# A nanobody on the helical face of an HMA2 domain

The surface this nanobody covers is mostly helical, with a strand and a short loop alongside, and it mixes leucines and a valine with histidines and other polar residues. It belongs to an HMA2 domain-containing protein from Anaerobiospirillum. All structures and outcomes here are computed predictions, plausible but untested by experiment.

Target: MSLLKSLIPAKTKANYIVSQVEVASLIPGRLRVICKALKTDADLRRQVEEQLQSVGAISSYKINDITGSVLIHYETEKVSKDKFLTELLLLAHEKLHKARA

Starting nanobody: QVQLQESGGGSVQPGGSLTLSCAASGYRSGFFAMGWFRQAPGKENEGVAAISADGGTTTYADSVKGRFTISRDNAKDTVYLRMNSLKPEDTAIYYCASGFAPTLRPEDYYYWGQGTQVTVSS

Co-folded model of the target and the binder:
């Protein structure tokens, strides 16, 4: 999970994360993903919290380590200021759309 | 892949009206904010109008306020730009684009249509 470190380009980091999770829902300002590894990997949970806390456009988040659910609230008007969040949301939207096809 | 296709462009006389449409596919309806941009030959890309994902917020360039109206029909995945009282200065290629917030800045938009020509001349 060292790929969550800041040395990795934002697009590469976002792509890796989206490949590792199920996108449960996505609406303007709110993203929910399921990452089963969070249920048992405390180091990963710590890394995820550090990444989310570094993103100014994220207004709040909640990790449920029983289910692996991560609920993210973000400010839509601030998304363009954070390349990681931008790429994460574009990829998450694309993945959710493909799953419904 | 999100795809955007503009239609409704054409030639009109000054004072005329046109309605542009932007049909979107490959996305969930109501997720993206949408904008209309235009580019005249030799000029920079200019934001014209933008609308939030739910349609509740609109933004207009000063040069088009009172003449242009942006709207959307999320059931049809379509965004519209109704253009009234057209002037020669409105002549440009018009593009629709999608992003996360209804700004007039092109850099805030991630998916772009191919454009439709609007020409206003006598």
């Amino acid at each position: 999970m060292s790929l969550l470190k800041s040395l990795i380009p934002a697009k590469t980091k976002a792509n890796y994360i989206v490949s590792q999770v199920e996108v449960a829902s996505l609406i303007p300002g709110r993203l929910r993903v399921i990452c089963k590894a969070l249920k048992t990997d405390a180091d990963l949970r710590r890394q995820v919290e550090e990444q989310l806390q570094s993103v100014g456009a994220i207004s709040s988040y909640k990790i449920n380590d029983i289910t692996g659910s991560v609920l993210i609230h973000y400010e839509t008007e601030k998304v363009s200021k954070d390349k990681f969040l931008t790429e994460l949301l574009l990829l998450a939207h694309e993945k959710l759309h493909k799953a419904r096809a | 892949q999100v795809q955007l296709q503009e239609s409704g462009g054409g030639s009109v006389q000054p004072g005329g009206s046109l309605t542009l449409s932007c049909a979107a596919s490959g996305y969930r309806s109501g997720f993206f904010a949408m904008g209309w941009f235009r580019q005249a030959p030799g000029k920079e890309n200019e934001g014209v109008a933008a609308i939030s994902a739910d349609g509740g917020t609109t933004t207009y360039a000063d040069s088009v306020k009172g003449r242009f109206t942006i709207s959307r029909d999320n059931a049809k995945d379509t965004v519209y730009l109704r253009m009234n009282s057209l002037k020669p200065e409105d002549t440009a290629i018009y593009y629709c684009a999608s992003g996360f917030a209804p700004t007039l800045r092109p850099e805030d938009y991630y998916y772009w249509g191919q454009g439709t020509q609007v020409t206003v001349s006598s």

Numbering runs sequentially along each chain, without an antibody scheme. Every change is to the binder, and each candidate is built from and compared with the incumbent, the best design so far.

## CDR1 and the histidines

What do Y27S and R28W do? Binder Y27 rests on target H93, while binder R28 makes a backbone hydrogen bond to H93, leans on L96 and lies near the target's R100. The predicted effect is positive, and this candidate becomes the incumbent. S27 meets target H97, and W28 only grazes H93. Removing repulsion between the arginines may help, though neither change is tested alone.

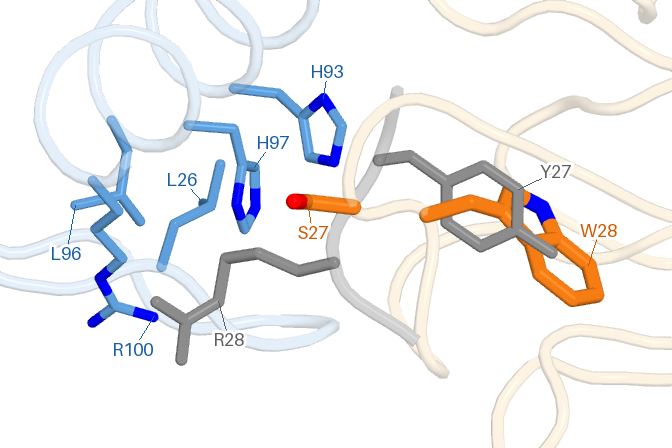
Y27S and R28W near target H93, L96, H97 and R100, with old side chains gray, new ones orange and target residues blue. Dashes in these pictures mark polar contacts in a single prediction; the text follows the consensus of the predictions, so the two can differ.

How do F31I and F32L fare? Binder F31 lies against target L26, I27, P28 and H93, and binder F32 against L90 and H93. The pair is predicted to be strongly deleterious. No reliable binding arrangement emerges, suggesting that smaller aliphatic side chains cannot replace the broad face of at least one ring.

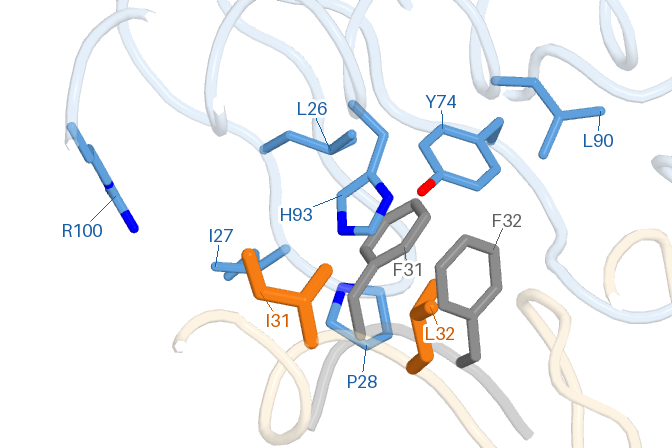
F31I and F32L near target L26, I27, P28, L90 and H93.

What about G26T with F32Y? Binder G26 brushes target H93 and H97, and F32 contacts L90 and H93. The predicted effect is neutral, so the incumbent stays. T26 finds no lasting partner, while Y32 hydrogen-bonds to H93 and stays against it but leaves L90. The polar gain may simply offset the hydrophobic loss.

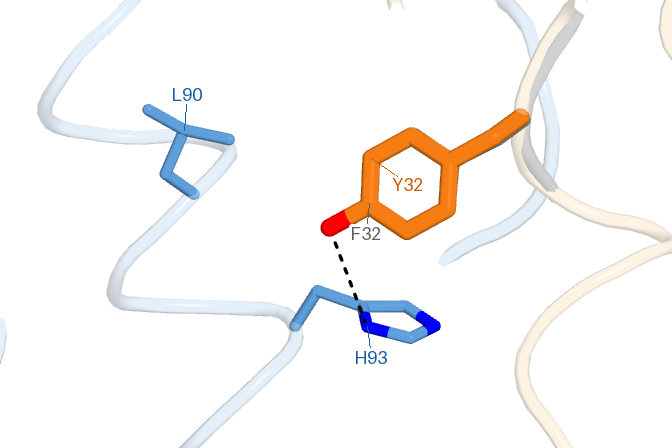
F32Y beside target L90 and H93.

What follows from W28T and A53S? Binder W28 skims target H93, and A53 in CDR2 sits on target P28. This candidate is predicted to be beneficial, and both changes are carried forward. T28 has no persistent contact and S53 hardly reaches P28, so the contacts do not explain the gain.

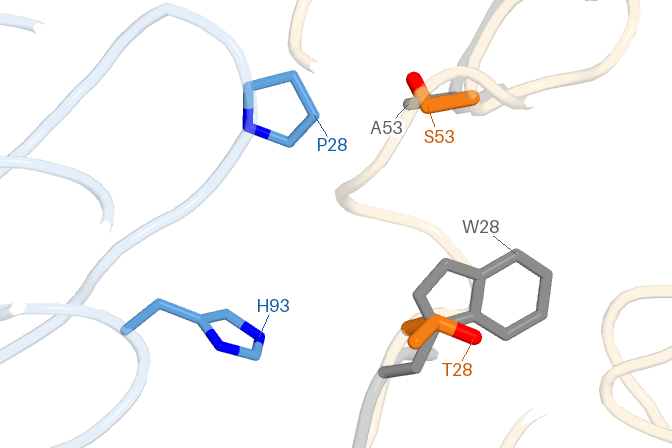
W28T and A53S near target H93 and P28.

## CDR3 and the aromatic contacts

How does the design respond to P106S and D108G? Binder P106 makes no regular target contact, whereas D108 sits against target S80 and hydrogen-bonds to it. The predicted effect is strongly negative, and the placement of the binder becomes uncertain. Besides deleting the carboxylate, replacing a proline and adding a glycine could loosen CDR3.

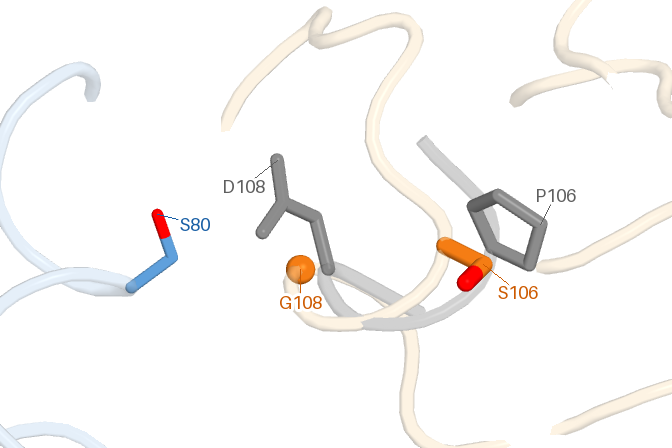
P106S and D108G, with target S80.

What happens with F31W, R105T, D108N and Y110L? Binder F31 covers target L26, I27, P28 and H93, D108 bonds to S80, and Y110 lies on T86 and L90; R105 has no fixed partner. Together the changes are predicted to be highly deleterious. No convincing complex forms. A larger ring, a lost charge or a lost ring could each be responsible.

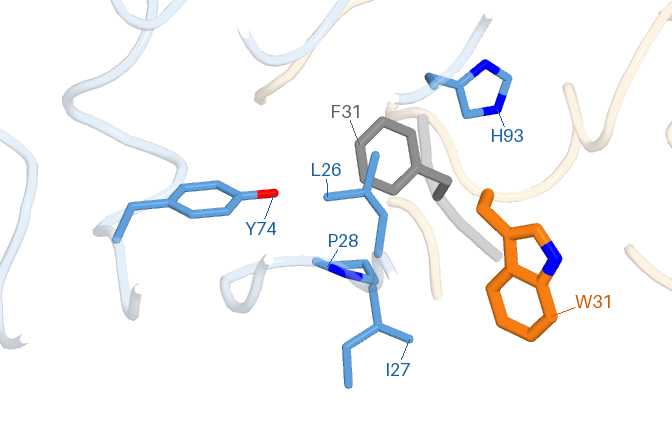
F31W near target L26, I27, P28 and H93, with the variant laid onto the earlier design's pose.

What is the effect of F32W with Y111L? Both original binder rings touch target L90, and F32 also meets H93. The prediction is sharply negative, with no dependable docking position. Since the candidate with Y32 was tolerated, tryptophan may be too bulky there, or position 111 may need its ring.

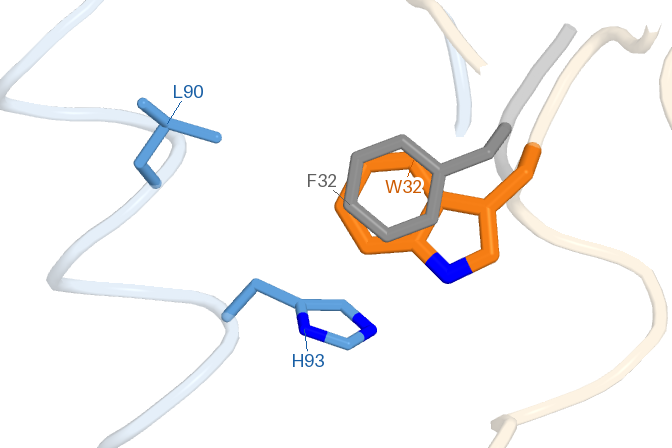
F32W beside target L90 and H93.

How do F31V, F100V, P102K and R105Q combine? Binder F31 occupies the site around target I27, and binder F100 spans target V79, T86, L89 and L90; P102 and R105 make no consistent contact. The combination is predicted to be severely deleterious and yields no trustworthy arrangement. The valines are the likeliest cause, as each offers much less hydrophobic surface than phenylalanine.

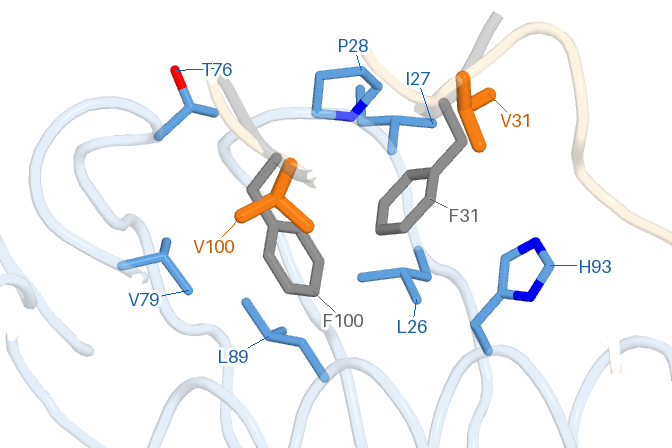
F31V and F100V near target L26, I27, P28, V79 and L89, with the variant laid onto the earlier design's pose.

## The rim of the interface

Where do S27Y and D108G lead? Binder S27 now has a backbone hydrogen bond to target H93 and touches H97, while D108 bonds to S80. The predicted effect is negative. Y27 rests on H93 without that bond, and G108 scarcely reaches S80, so either lost hydrogen bond could matter. The complex does hold together, hinting that P106S contributed to the earlier, larger setback with D108G.

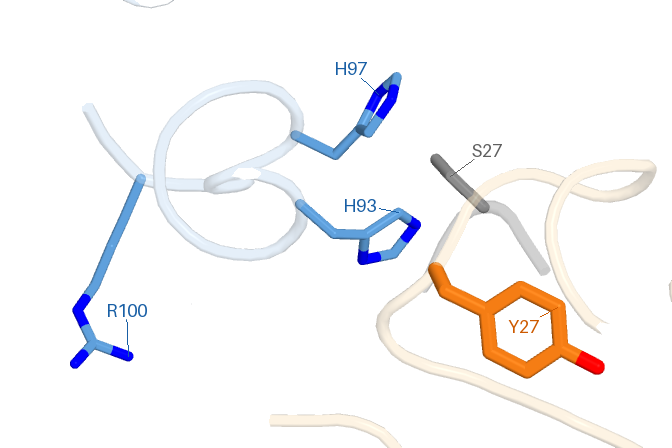
S27Y near target H93, H97 and R100.

What comes of P102K and Y111F? Binder P102 has no stable contact, and Y111 leans on target L90. The pair is predicted to be deleterious. K102 finds no partner, F111 keeps L90, and binder S27 even gains a hydrogen bond to target H97. These contacts leave the decline unexplained; the proline's rigidity or the tyrosine's hydroxyl may support CDR3.

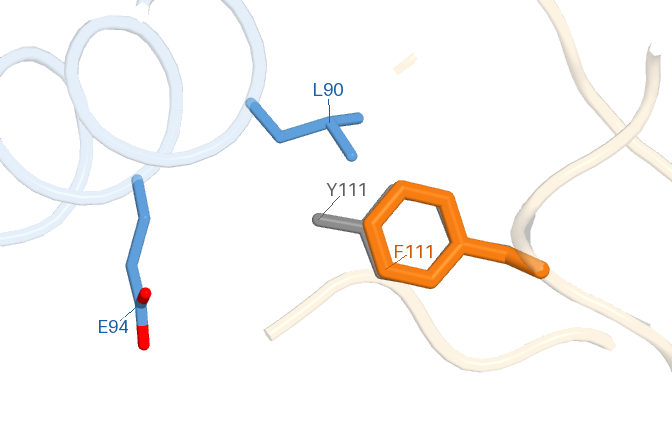
Y111F near target L90 and E94.

What do S27Y, S29F, T57K and R105S do together? Binder S27 engages target H93 and H97, and the other three have no sustained contact. Here the predicted effect is positive, and all four changes enter the incumbent. K57 in CDR2 forms a salt bridge with target E77, Y27 lies on H93, and binder T28 gains packing and a backbone hydrogen bond there. F29 and S105 remain unengaged. The charge pair and T28's new hold are plausible contributors, though nothing isolates them. Y27's presence here also makes D108G the likelier liability in their earlier pairing.

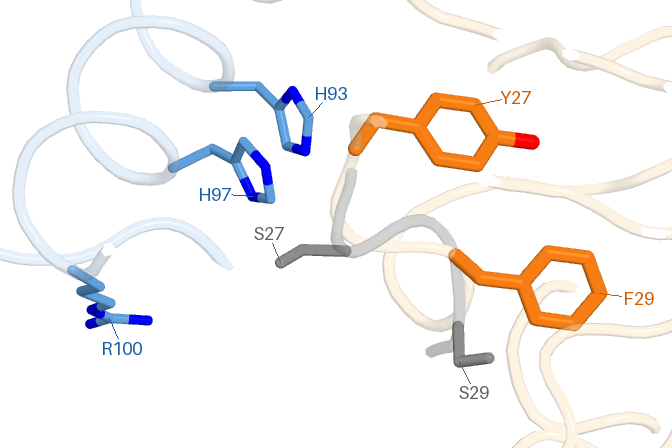
S27Y and S29F near target H93, H97 and R100.

## The hydrophobic patch and its neighbours

How do F100I and Y110W turn out? Binder F100 covers target V79, T86, L89 and L90, and Y110 shares T86 and L90. They are predicted to be strongly deleterious, leaving no well-defined complex. Isoleucine may underfill the patch, or tryptophan may crowd it.

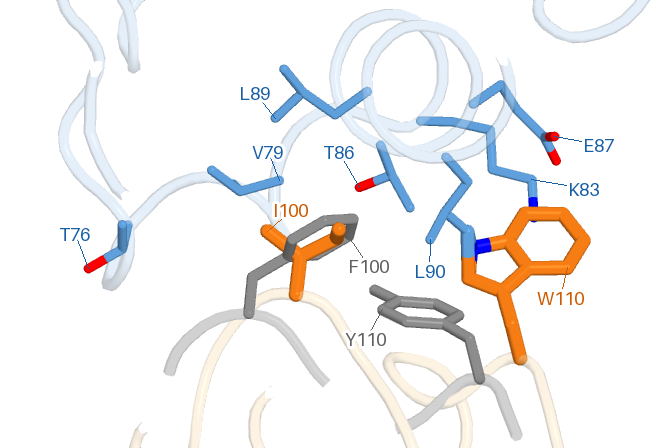
F100I and Y110W near target V79, T86, L89 and L90.

What about Y27V, T28S, S53F and D108Q? Binder Y27 and T28 rest on target H93, with T28 hydrogen-bonding to H93 through the backbone and also to H97. S53 grazes target P28, and D108 bonds to S80. The predicted effect is negative. V27 still meets H93, F53 settles on P28, and binder Y111 gains a hydrogen bond to target E94. However, S28 keeps only the backbone bond, and Q108 touches S80 without bonding. Those losses may outweigh the gains.

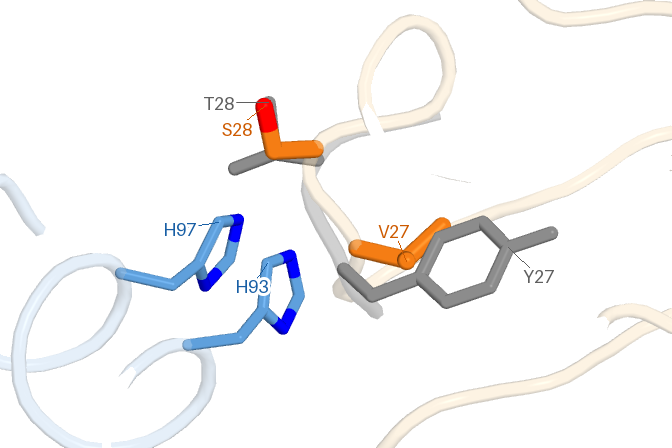
Y27V and T28S near target H93 and H97.

How does T28I with F100L compare? Binder T28 bonds to both target histidines, and F100 stretches from target V79 to L90. The predicted effect is negative by a wide margin. I28 lies on H93, L96 and H97 without hydrogen bonds, and L100 keeps only L89 and L90. Binder F32 gains contact with L90, but D108 no longer presses on S80, nor Y111 on L90. The smaller leucine may let CDR3 shift, compounding the polar losses.

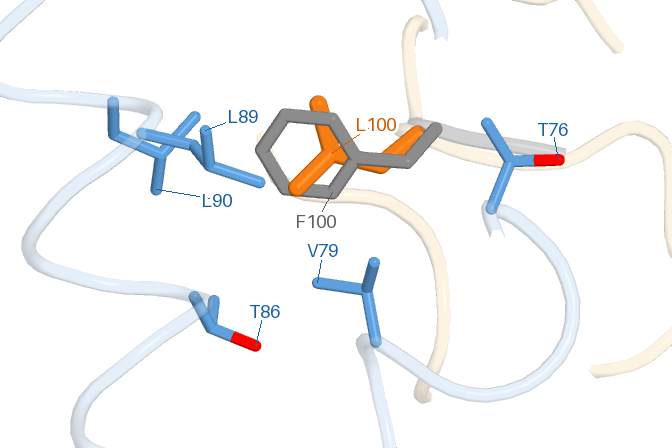
F100L near target V79, T86, L89 and L90.

What results from G26D, Y27S, F100M and Y110F? Binder G26 skims target H97, Y27 rests on H93, and F100 and Y110 share the patch around T86 and L90. The set is predicted to be highly deleterious. D26 meets H97, S27 only brushes it, M100 loses T86, and F110 keeps the tyrosine's contacts. Serine at 27 served in earlier incumbents, so the flexible methionine is a likelier suspect, although the modest contact changes do not fully explain the drop.

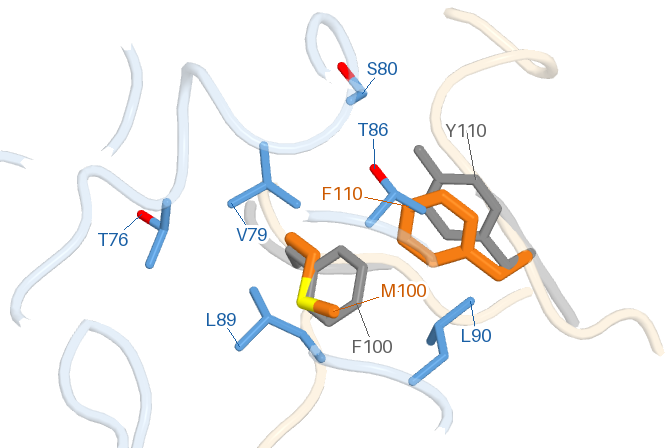
F100M and Y110F near target V79, T86, L89 and L90.

## Around the target's proline and histidines

What do F31W and S53D bring? Binder F31 contacts target L26, I27, P28 and H93, while S53 just reaches P28. The predicted effect is strongly negative, with no credible placement. This recurs with W31, suggesting limited room, but a carboxylate beside the nonpolar proline could also be costly.

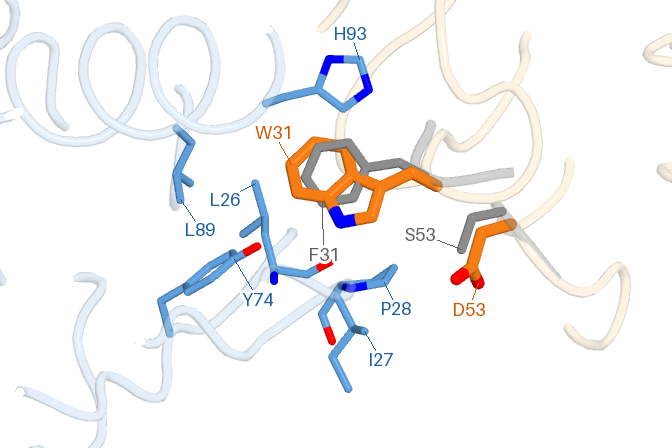
F31W and S53D near target L26, I27, P28 and H93.

How do G26A, Y27W, S53E and F100W fare? Binder G26 lightly touches target H97, Y27 lies on H93, S53 borders P28, and F100 covers the hydrophobic patch. This candidate is predicted to be severely deleterious and has no settled binding position. Every side chain grows, so crowding is plausible, as is a penalty for another acid near P28.

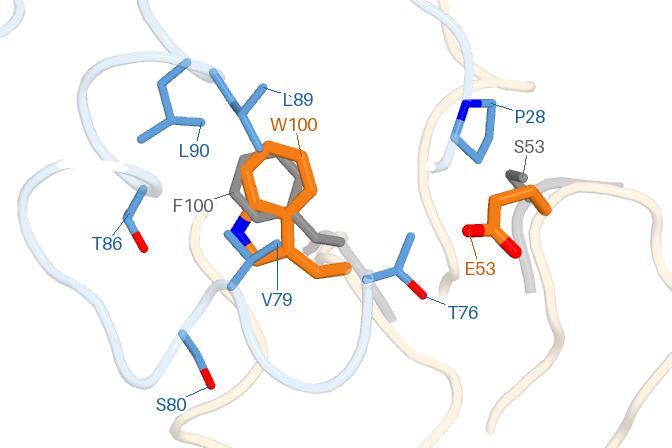
S53E and F100W near target P28, V79, T86, L89 and L90.

What is the effect of G26I and S53H? Binder G26 and S53 make only glancing contact with target H97 and P28, respectively. The predicted effect is large and negative. I26 reaches H93, H53 sits on P28, and binder Y111 bonds to target E94. Yet binder Y27 leaves H93 and T28 loses its hydrogen bonds to both histidines. The added bulk appears to displace CDR1 from its better contacts.

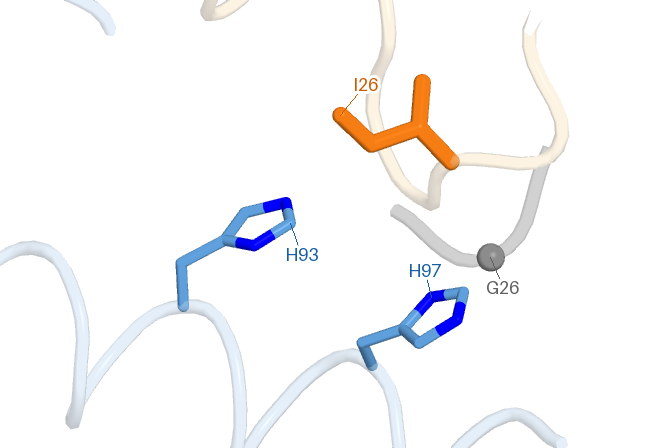
G26I near target H93 and H97, with the old binder laid onto the new pose.

## What this target wants

The best design overall is the candidate that introduced K57. It differs from the start by R28T, S29F, A53S, T57K and R105S and is predicted to be far better, with moderate confidence in its interface.

Final nanobody: QVQLQESGGGSVQPGGSLTLSCAASGYTFGFFAMGWFRQAPGKENEGVAAISSDGGKTTYADSVKGRFTISRDNAKDTVYLRMNSLKPEDTAIYYCASGFAPTLSPEDYYYWGQGTQVTVSS

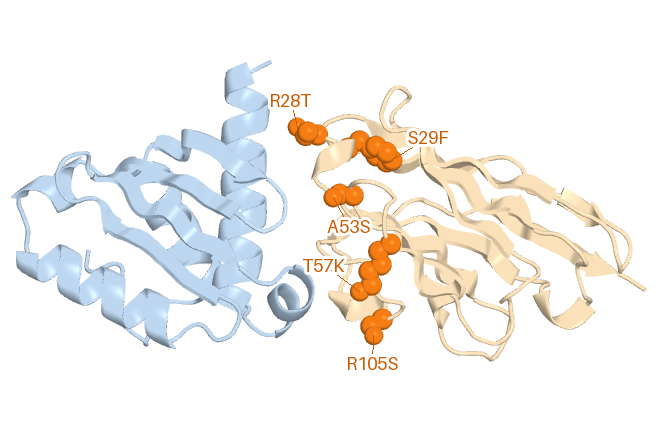
The whole final complex, with the target pale blue, the binder pale orange and side chains that differ from the start as orange spheres.

The predictions favor an aromatic core: binder F31 against target L26, I27, P28 and H93, and binder F100 across V79, T86, L89 and L90. Every candidate replacing either, whether with an aliphatic residue or tryptophan, fares much worse, though always alongside other changes. Binder Y110 and Y111 add cover over target L90, and phenylalanine or tyrosine at binder position 32 suits target H93.

Around that core, they favor well-placed polar groups: binder T28 bonding to target H93 and H97, K57 pairing with E77, and D108 bonding to S80. Binder position 27 accepts serine or tyrosine depending on context.

They lean toward keeping binder G26, a small residue at 53 and the CDR3 prolines, and away from shrinking the core rings, enlarging them to tryptophan, or adding rim contacts at the cost of existing hydrogen bonds.